# A minibinder for a mycobacterial RNA pseudouridylate synthase

A phenylalanine, next to a histidine in a surface loop, was the landmark of this site on an RNA pseudouridylate synthase from Mycobacteriaceae. Its ring offered a flat, nonpolar surface to a binder of 76 residues. All structures and binding outcomes described here were computed, and none was measured.

Target sequence: MKPAPLRVRDALGPARVRLHGGPVLAELSERFGAAARAKVLAGEVVDAAGAIVDTATVAEPGSHVYLYRDLPEEVPVPFEMPVLHQDEDIVVADKPHFLATMPRGRHVAQTALVRLRCELGLPELSPAHRLDRLTAGVLLFTTRRELRGRYQTLFARGAVRKDLPGPGRGRC

Starting binder: LEEKYSVLLVYVDENGKKTPVLEPELNLSREEIEMILRDHGVKEVDFDKGIVELPPPKIKVKGIKRVILELTKIPQ

This is the structural model for those sequences.
Amino acid sequence: MKPAPLRVRDALGPARVRLHGGPVLAELSERFGAAARAKVLAGEVVDAAGAIVDTATVAEPGSHVYLYRDLPEEVPVPFEMPVLHQDEDIVVADKPHFLATMPRGRHVAQTALVRLRCELGLPELSPAHRLDRLTAGVLLFTTRRELRGRYQTLFARGAVRKDLPGPGRGRC
Amino acid sequence: LEEKYSVLLVYVDENGKKTPVLEPELNLSREEIEMILRDHGVKEVDFDKGIVELPPPKIKVKGIKRVILELTKIPQ
Repeated sequence: MKPAPLRVRDALGPARVRLHGGPVLAELSERFGAAARAKVLAGEVVDAAGAIVDTATVAEPGSHVYLYRDLPEEVPVPFEMPVLHQDEDIVVADKPHFLATMPRGRHVAQTALVRLRCELGLPELSPAHRLDRLTAGVLLFTTRRELRGRYQTLFARGAVRKDLPGPGRGRC
Repeated sequence: LEEKYSVLLVYVDENGKKTPVLEPELNLSREEIEMILRDHGVKEVDFDKGIVELPPPKIKVKGIKRVILELTKIPQ
């Protein structure tokens, strides 16, 4: 898996758009409206090589372009997520109730992943597993994408047993 | 026969104006709600009142006086 030609910004990676082919401005305008057209005109859209997409750019079918989407303002979730452990390979955090693990829909900045990426300055931080938004508990993250599979495999095999929060939720 | 609730996390400002933090969570049992609230230091829940005040959270939000959960029973 090759890195995107745009860096993570505000703890988020760029959106990757697969093109049907032809004039890129026309396709992005039709599919995503005036906001995407404005980004092309501003030089904020790049191809896989990192070259700026302009009004004359014509893409091959199946090629990709990258841009940052505009995100709505989010109401803060008022609960802390303490970092329990951090080293070069992993971060372990105590996710509170009501905080989603990773972006979904309108909930982007107020998620465990985005908060930690921003707080720790680790743009490639990735969750090894997820918890539902309502569930509190221990989350494991890897600091680099290539490590994610190793730690996800440990959870999938049941090699690491994770206690549920609170005495009424689970058994050890 | 198990009762189910919609749960909404809400900010209340100095004037009593309410702002939802998130979309409602649906189909929670009393037991699930009690478990969540115990983790936030709330030991007793009045499901008929349907409003539960949380202890002041450590993350302060400008202009916000209180944080509550609104509990709405879902018809069967």

That phenylalanine was the target's F98, and the binder's L9, L22, I36, H40 and L69 gathered around it. The binder also lay along the target loop from V75 to E80 and reached H97, R106, H107, R133 and L134. Every mutation below was made in the binder, on the best design so far.

## E23N+L28A

For E23N+L28A, the model expected binding to fall sharply. The binder's loop residue E23 had formed salt bridges with the target's R106 and R133. Neutral asparagine kept only the hydrogen bond to the target's H107. On the binder's third strand, alanine at 28 hardly reached the target's L134, which leucine had rested against. Lost charge pairing and lost nonpolar contact could both have contributed.

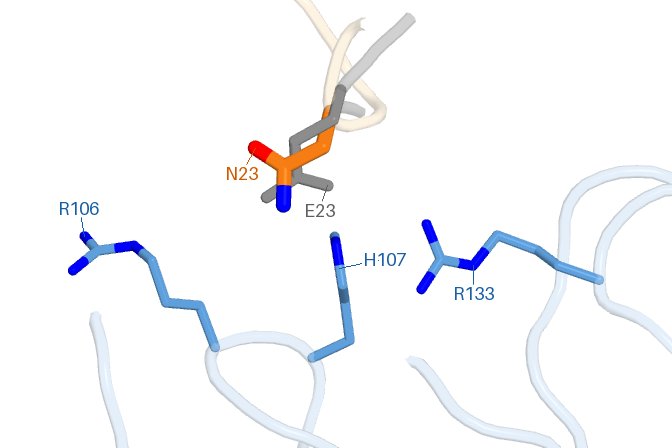
E23N near the target's R106, H107 and R133, with the old side chain gray, the new one orange and target residues blue. Dashes in these pictures mark polar contacts in a single prediction; only those that persist from model to model count as bonds in the text.

## I36S+V67Y

In simulations of the complex, I36S+V67Y bound far less favorably than the starting design. The binder's helix residue I36 had leaned on the target's H97 and F98, while V67, on a strand, only grazed the target's P78. The variant could not be placed reliably. A small, polar serine probably covered the rings poorly, though the bulky tyrosine may also have interfered.

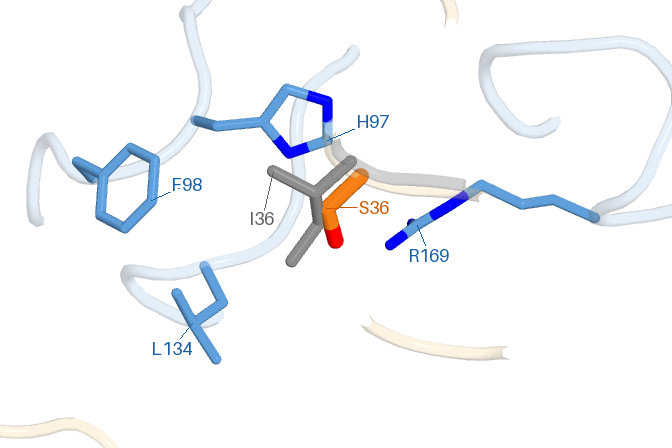
I36S laid onto the earlier design's pose, with the target's H97, F98 and L134.

## L9F+M35D

L9F+M35D likely made a much poorer binder. L9, on the binder's first strand, had touched both F79 and F98 of the target, whereas M35 in the helix had no lasting partner. No dependable binding arrangement emerged. A rigid ring may not have fitted where leucine did, and aspartate, which suits helices poorly, was a second suspect.

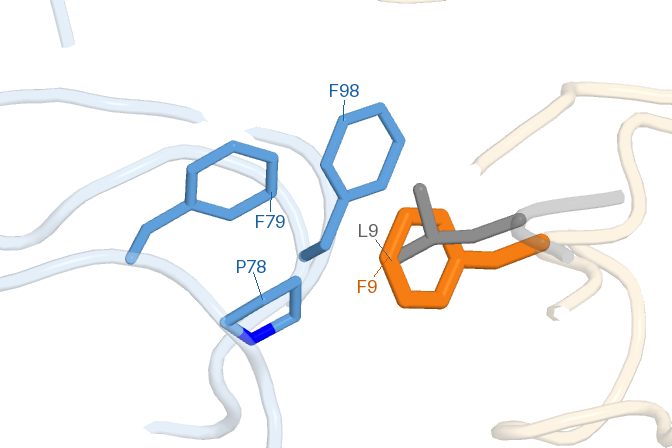
L9F beside the target's P78, F79 and F98.

## L28F+P57V

With L28F+P57V, the binder was predicted to hold the target much more loosely. Phenylalanine at 28 still met the target's L134, and valine at loop position 57 added the target's F79 to proline's contact with P78. These contacts did not explain the drop, although removing a proline can cost a loop its rigidity.

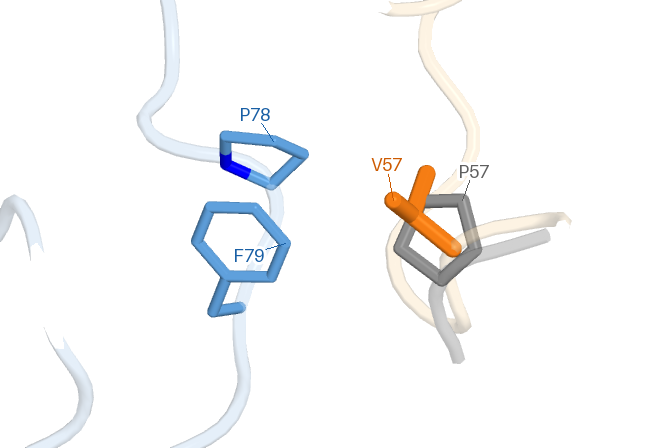
P57V next to the target's P78 and F79.

## L22F+D39E

L22F+D39E made predicted binding weaker. At binder loop position 22, phenylalanine kept leucine's contacts with the target's F98 and R133 and added H107. In the helix, the longer glutamate at 39 reached the target's G168 and R169 but lost aspartate's hydrogen bond to H97. That bond may have been worth more than the added contact. The starting design remained the best design so far.

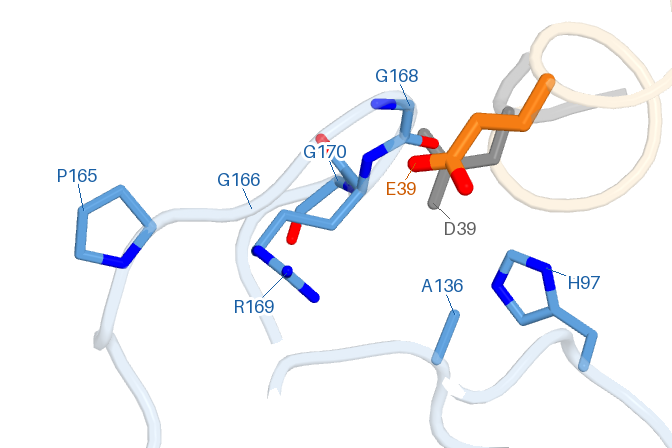
D39E among target residues including H97, G168 and R169.

## L22G+E44I

It seemed from the model that L22G+E44I left affinity higher. Glycine at 22 gave up leucine's contact with the target's F98 and only brushed H107 and R133. Loop position 44 had no stable target contact before or after. Elsewhere, the binder's V7 met the target's F98, Y11 met P76 and T19 met V75, while the binder's E23 lost its salt bridge to R133.

Glycine may have let the loop relax and the neighboring strands settle closer, but its effect could not be separated from that of E44I. Both mutations were carried forward in the new best design so far.

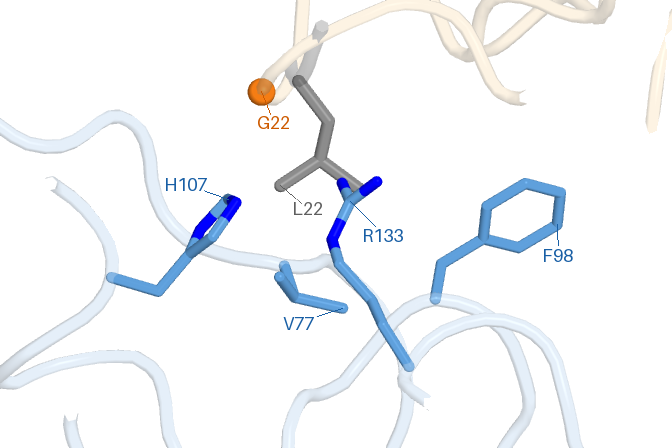
L22G with the target's V77, F98, H107 and R133.

## E23Y+D39E

For E23Y+D39E, the model expected a steep fall in binding. Tyrosine at 23 kept the backbone hydrogen bond to the target's R133 and lay against H107 and R133, but lost the hydrogen bond to H107. Glutamate at 39 gained a salt bridge to the target's R169 and again lost the bond to H97. Giving up both histidine hydrogen bonds plausibly outweighed the gains.

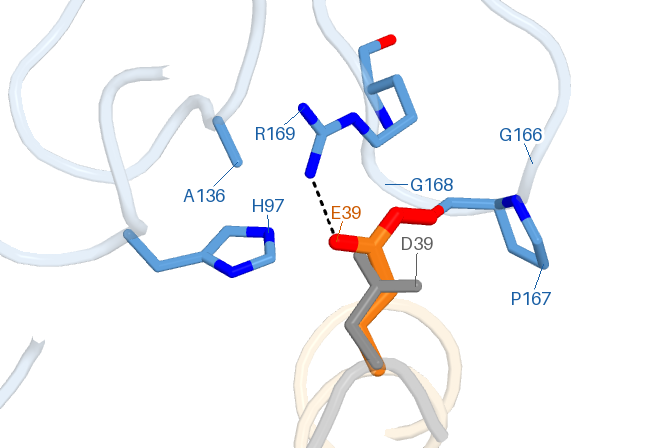
D39E near the target's H97, P167, G168 and R169.

## V21T+I59A

The simulated V21T+I59A variant bound far less favorably than the best design so far. In the binder's loops, V21 had covered the target's V75 and V77 and made a backbone hydrogen bond to R133, while I59 had spanned the target's P78, F79 and E80. The model found no convincing placement for the variant. Threonine added a hydroxyl and alanine removed bulk, so either could have spoiled the largely nonpolar fit.

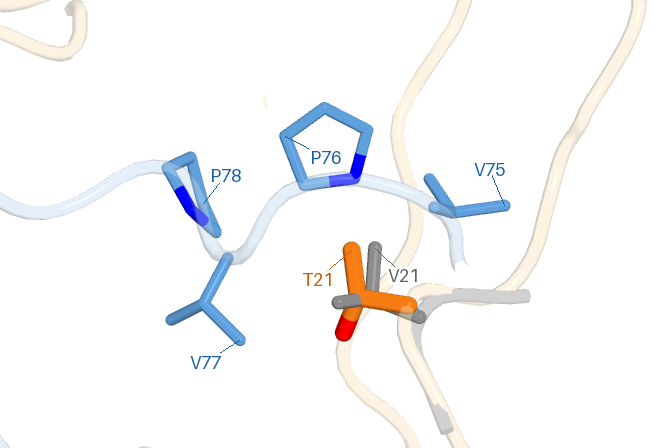
V21T along the target's V75, P76, V77 and P78.

## P20V+I59V

P20V+I59V was likely a poorer binder than the best design so far. Position 20, on the binder's second strand, only skimmed the target's V75 as either residue. Valine at 59, one carbon smaller than isoleucine, kept the target's P78 and F79 but no longer reached E80. Isoleucine's length therefore seemed useful, though losing the proline may also have mattered.

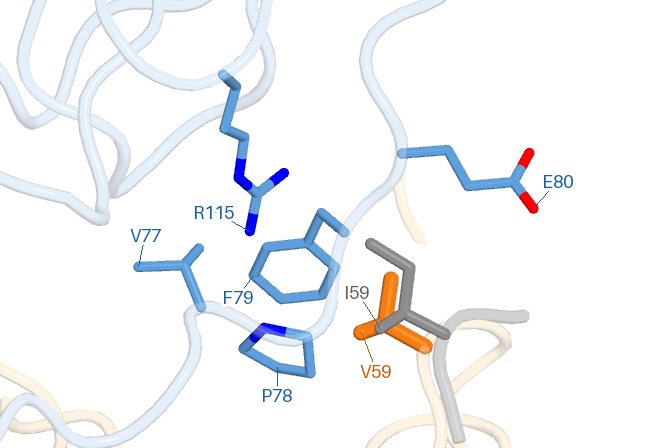
I59V beside the target's P78, F79 and E80.

## P20I+K58N

With P20I+K58N, the predicted grip on the target was looser. Isoleucine at 20 was as marginal to the target's V75 as proline had been. Asparagine at binder loop position 58 still touched the target's E80, but without lysine's complementary charge. The binder's E23 also lost its hydrogen bond to the target's H107, perhaps because replacing the nearby proline shifted the backbone.

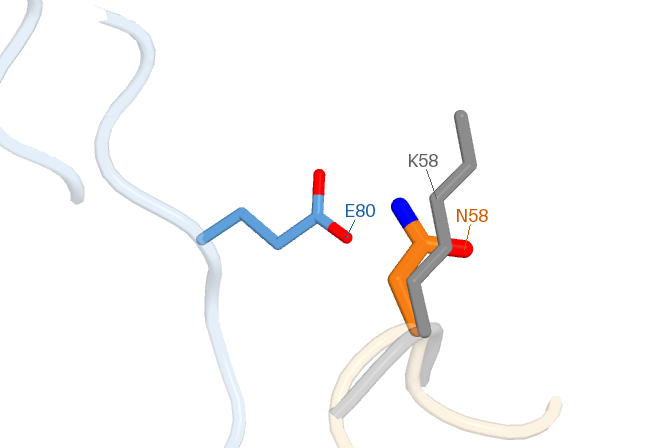
K58N next to the target's E80.

## L28Y+L69F

L28Y+L69F made computed binding much weaker. Tyrosine at 28 stayed against the target's L134, and phenylalanine at 69, on the binder's fifth strand, stayed against the target's F98. With the partners unchanged, the contacts gave no explanation. The larger rings may have crowded spaces that leucine had filled comfortably.

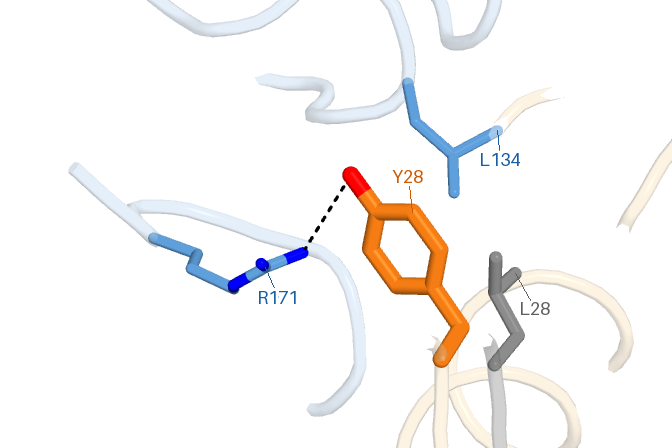
L28Y with the target's L134 and R171.

## L9I+E23Y

The predictions suggested that L9I+E23Y left affinity far lower. The binder's L9 had nestled among the target's P78, F79 and F98, and E23 had hydrogen bonded to the target's H107 and R133. The variant's position on the target was uncertain. Tyrosine at 23 had been placed on the target in an earlier design, which cast some suspicion on L9I: isoleucine matches leucine in size but branches closer to the backbone.

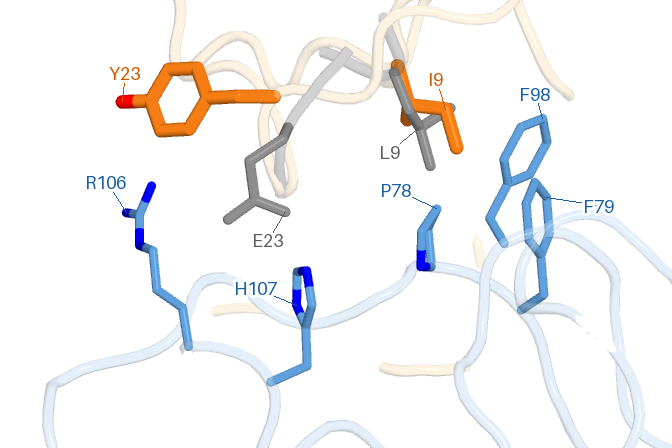
L9I+E23Y with the target's P78, F79, F98, R106 and H107.

## L54K+L69Q

For L54K+L69Q, the model expected binding to drop a long way. The binder's loop residue L54 had rested on the target's F79, and L69 on the target's F98. No trustworthy complex was obtained. Charged or polar groups are costly to bury without partners, which probably made lysine and glutamine poor covers for these rings.

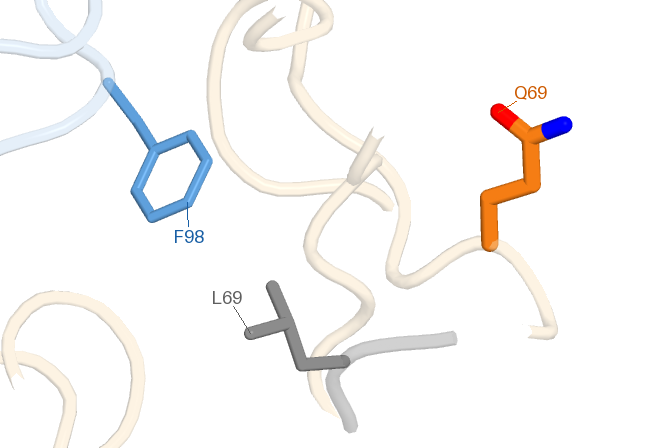
L69Q laid onto the earlier design's pose, beside the target's F98.

## E23A+R38H

In simulations, E23A+R38H bound much less favorably than the best design so far. Alanine at 23 lost the hydrogen bonds to the target's H107 and R133, retaining only a faint contact with R133. In the binder's helix, R38 had merely grazed the target's P167, and histidine found no regular partner. Position 23 lost more and was the likelier cause.

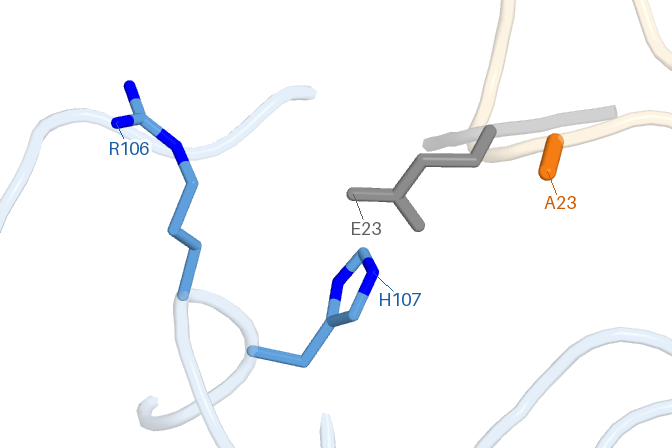
E23A near the target's R106 and H107.

## L9I+I36L

L9I+I36L likely gave a far poorer binder. Beforehand, the binder's L9 had contacted the target's P78, F79 and F98, and I36 had contacted H97 and L134. Afterward, the model could not settle on a placement. Both mutations preserved size and hydrophobicity, so shape presumably mattered at one or both positions.

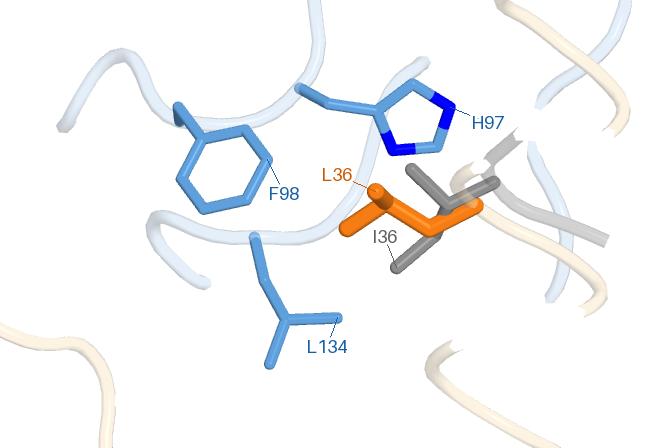
I36L with the target's H97, F98 and L134.

## D39A+L54A

With D39A+L54A, the binder was predicted to bind much more loosely. Alanine at 39 could not hydrogen bond to the target's H97, and alanine at 54 fell short of the target's F79. The binder's H40 picked up a hydrogen bond to H97 and a contact with the target's P96, but the binder's L69 slipped off F98. The rearrangement apparently could not make up for the losses.

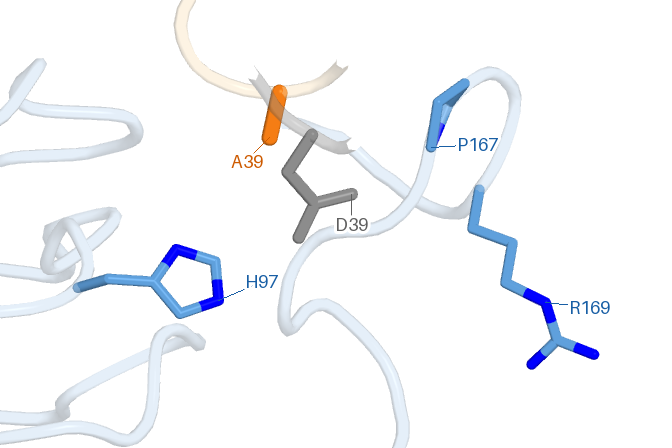
D39A near the target's H97, P167 and R169.

## L28V+L54F

L28V+L54F made predicted binding stronger. The smaller valine at 28 still touched the target's L134, and phenylalanine at 54 put an aromatic ring against the target's F79. The target's R171 also joined the interface, forming a salt bridge with the binder's E25, a backbone hydrogen bond with L26 and a contact with E32. Valine may have made room for the arginine, while phenylalanine may have covered F79 more fully, but neither was tested alone. Both mutations were kept.

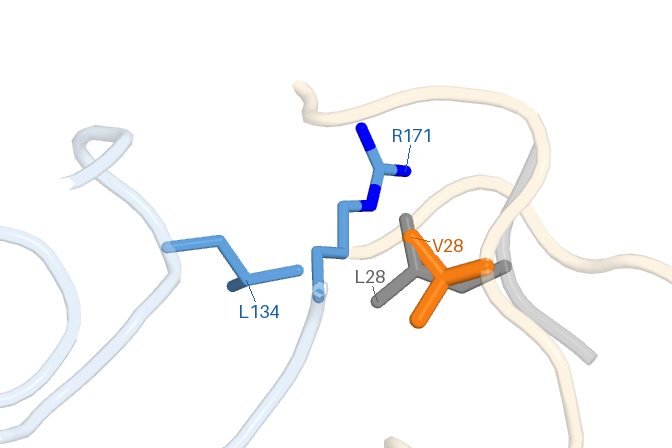
L28V beside the target's L134 and R171.

## The resulting design

The best design overall carried L22G+L28V+E44I+L54F. It was predicted to bind better than the starting design, and its interface was modelled with confidence.

Final binder: LEEKYSVLLVYVDENGKKTPVGEPELNVSREEIEMILRDHGVKIVDFDKGIVEFPPPKIKVKGIKRVILELTKIPQ

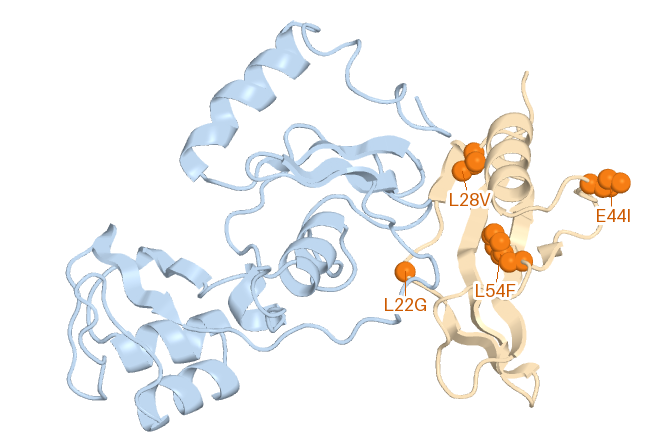
The whole final complex, with the target pale blue, the binder pale orange and side chains that differ from the start shown as orange spheres.

## What this target wants from a binder

The predictions favored close-fitting nonpolar side chains over the target's P78, F79 and F98. Leucine at binder positions 9 and 69, isoleucine at 36 and 59, and phenylalanine at 54 supplied them. The binder's Y11 and V21 extended this cover to the target's V75 to V77, with Y11 also hydrogen bonding to the backbone of P76.

Around that center, the predictions favored acidic residues facing the target's histidines and arginines. The binder's E23 bonded to H107, D39 to H97 and R169, E25 to R133 and R171, and E32 to R171. Compact residues were preferred at two binder positions: glycine at 22, and valine at 28, where it still reached the target's L134.

Because mutations came in pairs, the cautions were inferences. The predictions disfavored designs with polar residues or alanine in the nonpolar center, aromatic rings at 9, 22, 28 or 69, or replacements for P20, E23 or D39. Even designs with subtle changes such as L9I or I59V were expected to bind less well, suggesting that this site needed the right side-chain shape as well as the right chemistry.